Engineer: The surface in question is a mostly helical patch, with some adjoining strands, on a DUF1330 domain-containing protein from Caulobacteraceae. The binder is an antibody Fv.

Target: MTDTPTAKAYVINEIVVTDPDRYAEYAALAKPTVEAFGGRYMVRGGAGQALVGEPPAARIVVLEFPDRPTALAWRASPDYQAALRIREAASTSRVYVVDGV

Starting design: VH: EVQLLESGGGLVQPGGSLRLSCAASGFTLGDYGMSWVRQAPGKGLELVSDIDYYEDKEATYYSDSVKDRFTISRDDSKNTLYLQMNSLRAEDTAVYYCTVNRALALAYWGQGTLVTVSS VL: DIQLTQSPSSLSASVGDRVTITCRASQSISESVLSELHWYQQKPGKAPKLLIYRASLLQSGVPSRFSGSGSGTDFTLTISSLQPEDFATYYCQHSSLYSSTFGGGTKVEIK

Here is the predicted structure of the unmutated complex.
């Protein structure tokens, strides 16, 4: 489907922060990298409410990118990878990318 | 489209106060860093102040020339950025621009509002 | 803070000329989104407009005759074929998370 109009891509982060000061350091470094790849924050730790089942992880972050290759390129970028090492020392998480409509 | 409209400029005496507003449309102001940049008549550009959010924490920056006299703020419900300017001096005379920041660049600019500090 | 020195401070040129403007930083600027060099155009009586970000990337809607290059301490803005609407003042800017400085500007005038 290489000639399908580009669907947005959404990077979904379910994060348990274990060191808030180090995590805040990550967040400041990460935001410019997201923007440099045309991304934007759709959810930045917004309040969650369980409608069915268990409530979500303590923190949900959803990033929107122009397409999946761009989201993956952002995640592999040297500047983001440097920030990610700080995040990995300050949190545990589950992270995945899905296509929008 | 992104639009920024500054207002609140005018003539004020030294020592006076003034509040600038920057009404934003076409985007959610709270999603981006915002700046005030000024330009004295016939001079270059000077960053005055920045505001951004990181993980629901507000971070602000002020140039040394305005620190402790100026306060940047925003009202997300009105999609509006503010600059409260106190203890104004003649050297604060300038056109003041608000900007939307992306990837640390000043990506979009308003038209500017003139502040004149004069006896 | 990093100081930026632009040269020349002004120049005169004709339509069709190739124009090169330089911006020299007082200390090296890394190739990182966290410490970046940008270029702006300002026409008389108008707000500045972003032309080039991250030293070499063209902002949307900017004509391809504009290009940026450089790294470390030496950066250039090039206009490959000057057009009447390009007579303006050009500023470089260094930005980081915690600081931002502008060069003094380069005015491009009609010869």
């Amino acid at each position: 489907m290489t000639d399908t109009p580009t669907a947005k891509a959404y990077v979904i982060n379910e994060i348990v922060v274990t060191d808030p000061d180090r995590y805040a350091e990550y967040a400041a470094l990460a935001k410019p990298t997201v923007e440099a790849f045309g991304g934007r924050y759709m959810v930045r730790g917004g309040a969650g409410q369980a409608l069915v089942g268990e409530p979500p992880a303590a923190r949900i972050v959803v990033l929107e990118f122009p397409d999946r290759p761009t989201a993956l390129a952002w995640r592999a970028s040297p500047d983001y990878q440097a920030a990610l090492r700080i995040r990995e020392a300050a949190s545990t998480s589950r992270v995945y990318v899905v296509d929008g409509v | 489209e992104v639009q920024l409209l500054e207002s609140g400029g005018g003539l004020v005496q030294p020592g006076g106060s003034l509040r600038l507003s920057c009404a934003a449309s076409g985007f959610t102001l709270g999603d981006y860093g915002m700046s005030w940049v000024r330009q004295a008549p016939g001079k270059g550009l000077e960053l005055v102040s920045d505001i951004d959010y990181y993980e629901d924490k507000e971070a602000t920056y002020y140039s040394d020339s305005v620190k402790d006299r100026f306060t940047i703020s925003r009202d997300d419900s009105k999609n509006t950025l503010y600059l409260q300017m106190n203890s104004l001096r003649a050297e604060d005379t300038a056109v003041y621009y608000c900007t939307v920041n992306r990837a640390l660049a000043l990506a979009y600019w308003g038209q500017g509002t003139l502040v004149t500090v004069s006896s | 803070d990093i100081q930026l020195t632009q040269s020349p401070s002004s120049l005169s040129a004709s339509v069709g000329d190739r124009v090169t403007i330089t911006c020299r930083a007082s200390q090296s600027i890394s190739e990182s989104v966290l410490s970046e060099l940008h270029w702006y155009q300002q026409k008389p009586g108008k707000a500045p407009k972003l032309l080039i970000y991250r030293a070499s990337l063209l902002q949307s809607g900017v004509p391809s005759r504009f290009s940026g290059s450089g790294s470390g301490t030496d950066f250039t803005l090039t206009i490959s074929s000057l057009q009447p609407e390009d007579f303006a003042t050009y500023y470089c800017q260094h930005s980081s998370l915690y600081s931002s400085t502008f060069g003094g500007g380069t005015k491009v005038e009609i010869k």

Analyst: Every structure and outcome here is a computed view of the interface, not a measurement. Numbering is sequential along each chain. Binder residues are marked heavy or light, and the others are the target's.

Engineer: What does heavy L29F, in CDR-H1, do?

Analyst: The starting design has no reliable placement on the target, so the leucine's contacts are unknown. This candidate is predicted to bind more weakly. It cannot be placed either, leaving the loss unexplained.

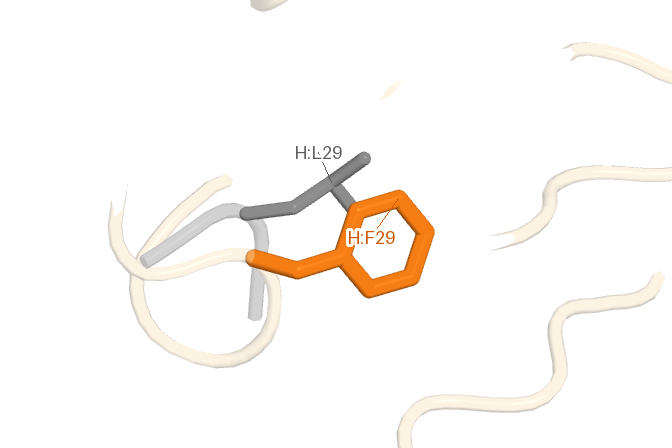
Heavy L29F, old side chain gray and new orange, with no target residue (blue in close-ups) near enough to draw. These views use one predicted model apiece and draw its polar contacts as dashes; the discussion ignores those that don't recur across predictions.

Engineer: And heavy G30S + light E36A + light Q59E?

Analyst: These lie in CDR-H1, CDR-L1 and CDR-L2, again with unknown contacts. Predicted affinity increases, making this the current lead. A defined pose appears, with a backbone hydrogen bond between heavy S30 and R44. Neither new light residue steadily touches the target, and no substitution can be credited alone.

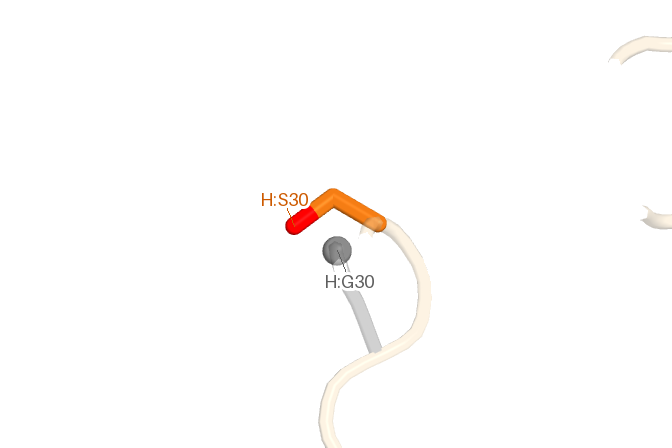
Heavy G30S, with no target residue near enough to draw.

Engineer: What about light A36P + light E59Q + light Y98G?

Analyst: None of the old residues, including the CDR-L3 tyrosine, holds a steady contact. The predicted loss is large, and the pose becomes uncertain. Proline restricts a backbone and glycine loosens it, so the loops may lose their shape.

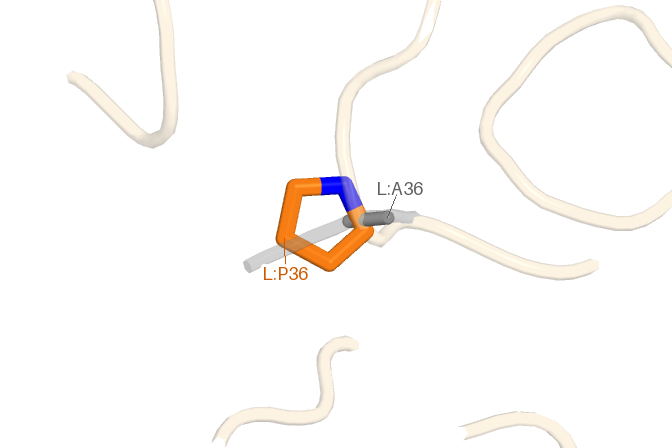
Light A36P laid onto the earlier pose, with no target residue in drawing range.

Engineer: How does heavy G33D + light V33D fare?

Analyst: Heavy G33 in CDR-H1 grazes K31. Light V33 in CDR-L1 rests against P32 and A36, with a backbone hydrogen bond to D79. The candidate is predicted to bind far more weakly and has no dependable pose. One possible cost is putting a carboxylate against nonpolar residues and near acidic D79.

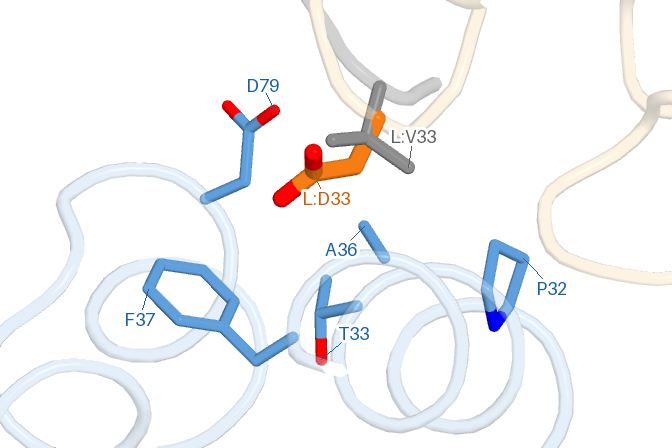
Light V33D beside target P32, T33, A36, F37 and D79.

Engineer: And light E59Q + light Y98H?

Analyst: Neither old residue consistently reaches the target. This is a predicted gain and becomes the current lead. The new residues make no steady contact either, and heavy Y53 loses a backbone hydrogen bond to R44, so the contacts don't explain it.

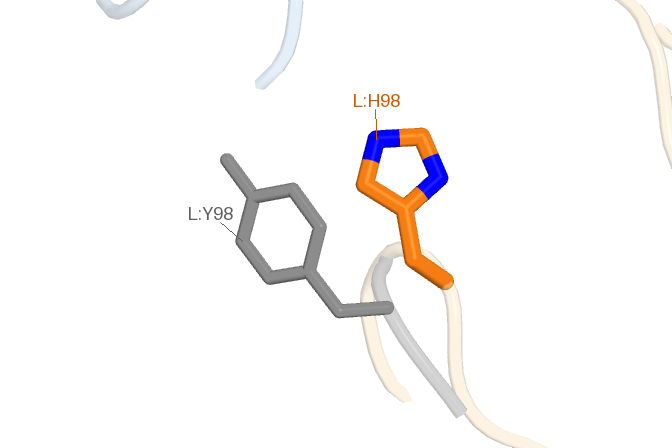
Light Y98H, with no target residue close enough to show.

Engineer: What happens with heavy D31V + heavy Y32F + light V33A + light L97F?

Analyst: In CDR-H1, heavy D31 has a backbone hydrogen bond to K31, and heavy Y32 brushes K31 and E35. Light V33 meets P32, A36 and D79, while light L97 in CDR-L3 lies against A28 and L29. Predicted affinity decreases sharply, and no clear pose remains. Alanine may leave a gap or phenylalanine crowd the helix, but the effects can't be separated.

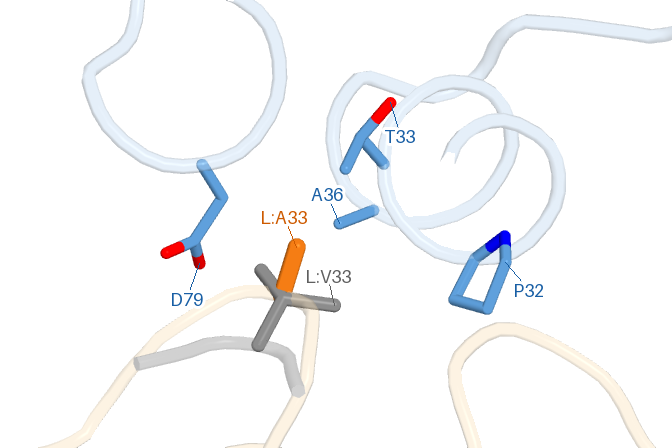
Light V33A beside target P32, T33, A36 and D79.

Engineer: What about heavy K57F, in CDR-H2?

Analyst: The lysine only skims P20 and A24. The candidate is predicted to bind more tightly and becomes the current lead. Phenylalanine settles against Y23, A24, A27 and R59. Its ring probably covers the small helical alanines better than a flexible, charged chain does.

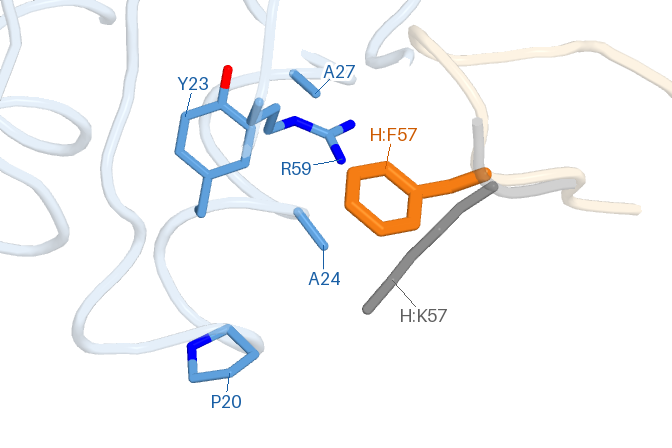
Heavy K57F with target P20, Y23, A24, A27 and R59.

Engineer: And light L34I + light R54F + light L97V?

Analyst: Light L34 in CDR-L1 contacts L29 and P32, light R54 in CDR-L2 grazes A36, and light L97 covers A28 and L29. The result is a predicted loss. Phenylalanine rests on A36 and valine keeps its predecessor's partners, while isoleucine trades P32 for D79. The beta-branched replacements may fit the helix less well than leucines.

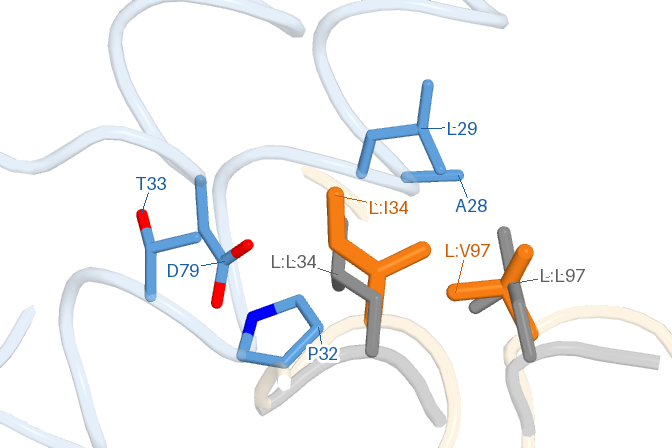
Light L34I + light L97V with target A28, L29, P32, T33 and D79.

Engineer: What comes of heavy L29F + heavy E58V + light E31P + light V33I?

Analyst: Only light V33 has steady partners: P32, A36 and D79. The others sit in CDR-H1, CDR-H2 and CDR-L1. Predicted affinity increases, and all four enter the current lead. Isoleucine keeps valine's contacts and adds packing against T33 and D79. Elsewhere, heavy D31 gains a salt bridge to R40, light L34 reaches D79, and heavy F57 leaves R59. Isoleucine's extra carbon plausibly fills space, though its effect isn't isolated. Heavy L29F comes along despite its predicted loss alone.

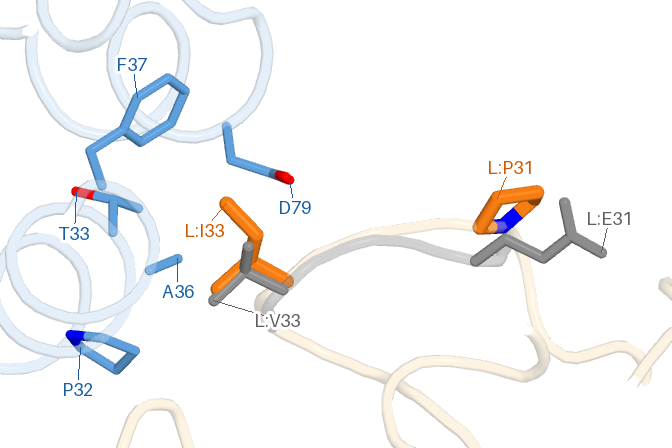
Light V33I + light E31P with target P32, T33, A36, F37 and D79.

Engineer: How about heavy D56E + heavy N101D + light I33Y?

Analyst: Heavy D56 in CDR-H2 pairs backbones with R44 and forms a salt bridge with R59. Heavy N101 in CDR-H3 brushes E35, and light I33 covers P32, T33, A36 and D79. This is predicted to bind far more weakly. Glutamate preserves both interactions, the new aspartate has no steady contact, and tyrosine exchanges P32 for F37. Heavy D52 now sits near E35, and heavy D31 loses its hydrogen bond to K31. Excess bulk and repulsion between acids may both contribute.

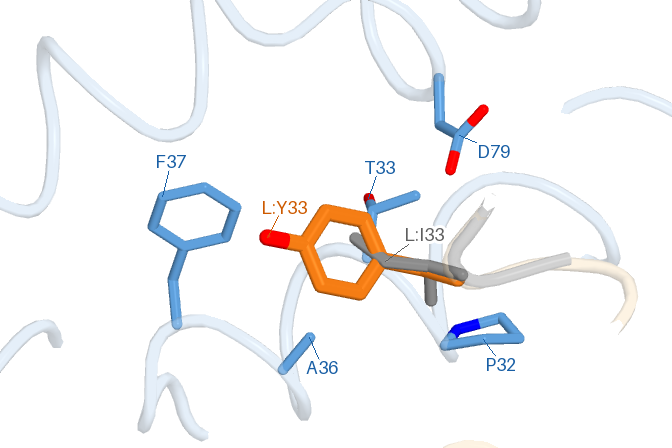
Light I33Y beside target P32, T33, A36, F37 and D79.

Engineer: And heavy Y32H?

Analyst: The tyrosine lightly touches K31 and E35. Predicted affinity is essentially unchanged, so the current lead stays. Histidine makes the same glancing contacts, suggesting that either ring serves at this edge.

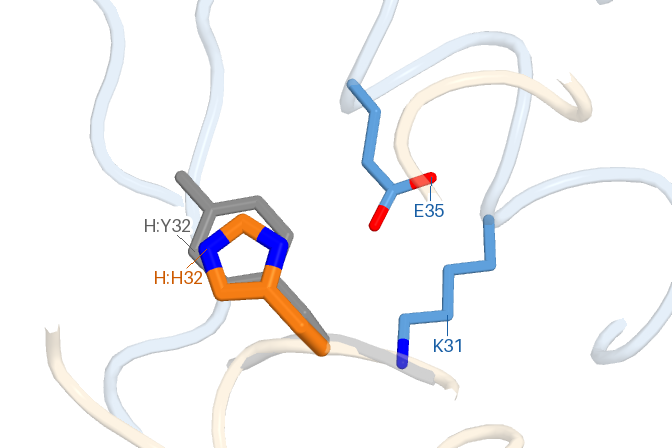
Heavy Y32H with target K31 and E35.

Engineer: What does heavy G33F + heavy L104D do?

Analyst: The glycine just reaches K31, and the CDR-H3 leucine leans on P32. There is a large predicted loss, with no trustworthy pose. The ring may not fit where glycine sits, and aspartate is probably a poor cover for nonpolar proline.

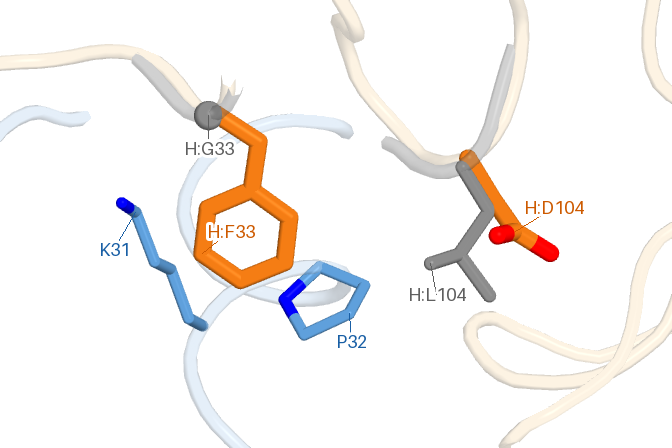
Heavy G33F + heavy L104D laid onto the earlier pose, with target K31 and P32.

Engineer: And heavy F57P?

Analyst: The phenylalanine covers Y23, A24 and A27. Predicted affinity decreases greatly. Proline makes no steady contact. Heavy Y53 gains contacts with K31 and E35, but heavy S30 and heavy D31 lose their backbone hydrogen bonds, and heavy D52 its packing against K31. Removing the ring while constraining the loop likely shifts the wider interface.

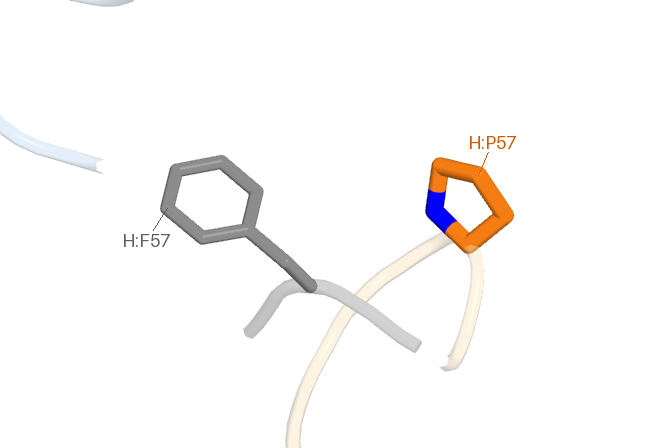
Heavy F57P, the old binder laid onto the new pose, with no target residue in drawing range.

Engineer: What about heavy Y54R, in CDR-H2?

Analyst: The tyrosine spans A27, A28 and K31. The candidate is predicted to bind more weakly. Arginine keeps only A28, and nearby, heavy Y53 loses its hydrogen bond to K31 and heavy E55 its contact with V61. A ring probably suits the alanines and lysine's hydrocarbon stem better than another positive charge.

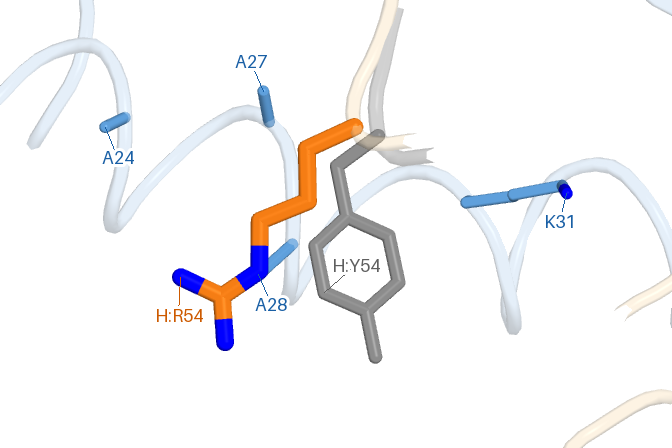
Heavy Y54R with target A24, A27, A28 and K31.

Engineer: And heavy D31N + heavy D56E?

Analyst: These aspartates form salt bridges with R40 and R59, and backbone hydrogen bonds with K31 and R44, respectively. The outcome is a predicted loss. Both hydrogen bonds and the R59 bridge survive, but neutral asparagine gives up the R40 bridge, and heavy E55 leaves V61. The missing charge may matter, although the longer glutamate could also contribute.

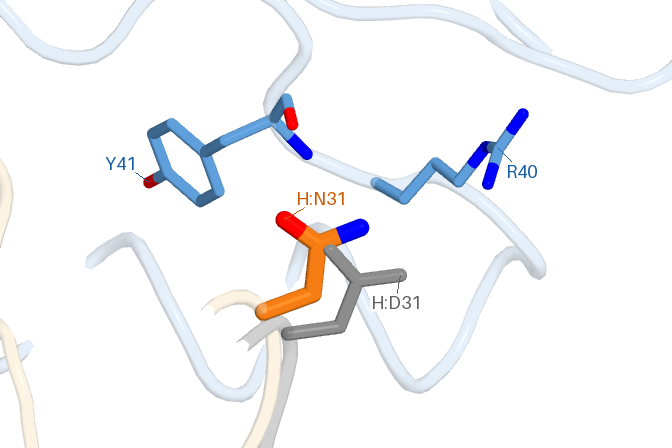
Heavy D31N with target R40 and Y41.

Engineer: Which design is best overall?

Analyst: The current lead, predicted to bind far more tightly than the start, with a confidently modelled interface. It carries heavy L29F + G30S + K57F + E58V and light E31P + V33I + E36A + Y98H.

Final design: VH: EVQLLESGGGLVQPGGSLRLSCAASGFTFSDYGMSWVRQAPGKGLELVSDIDYYEDFVATYYSDSVKDRFTISRDDSKNTLYLQMNSLRAEDTAVYYCTVNRALALAYWGQGTLVTVSS VL: DIQLTQSPSSLSASVGDRVTITCRASQSISPSILSALHWYQQKPGKAPKLLIYRASLLQSGVPSRFSGSGSGTDFTLTISSLQPEDFATYYCQHSSLHSSTFGGGTKVEIK

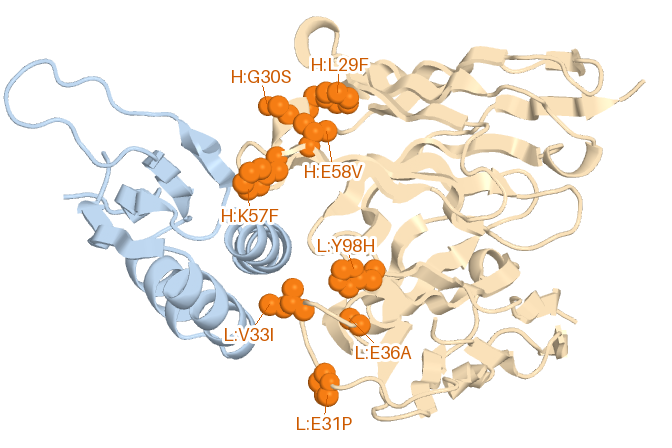
The final complex, target pale blue and binder pale orange, with side chains that differ from the start as orange spheres.

Engineer: So what does this target want from a binder?

Analyst: The predictions favor aromatic rings at heavy 54 and 57, over the helix from Y23 to K31. Single substitutions support both. Less directly, they favor aliphatic side chains from A28 to A36: isoleucine at light 33, and leucines at light 34, light 97 and heavy 104. Acids meet the basic residues, with heavy D31 at R40, heavy D52 at K31, and heavy E55 and heavy D56 at R59.

They disfavor proline at heavy 57 and arginine at heavy 54. Combined substitutions also caution against replacing heavy G33, adding acids near P32, E35 or D79, and making light 33 much smaller or bulkier.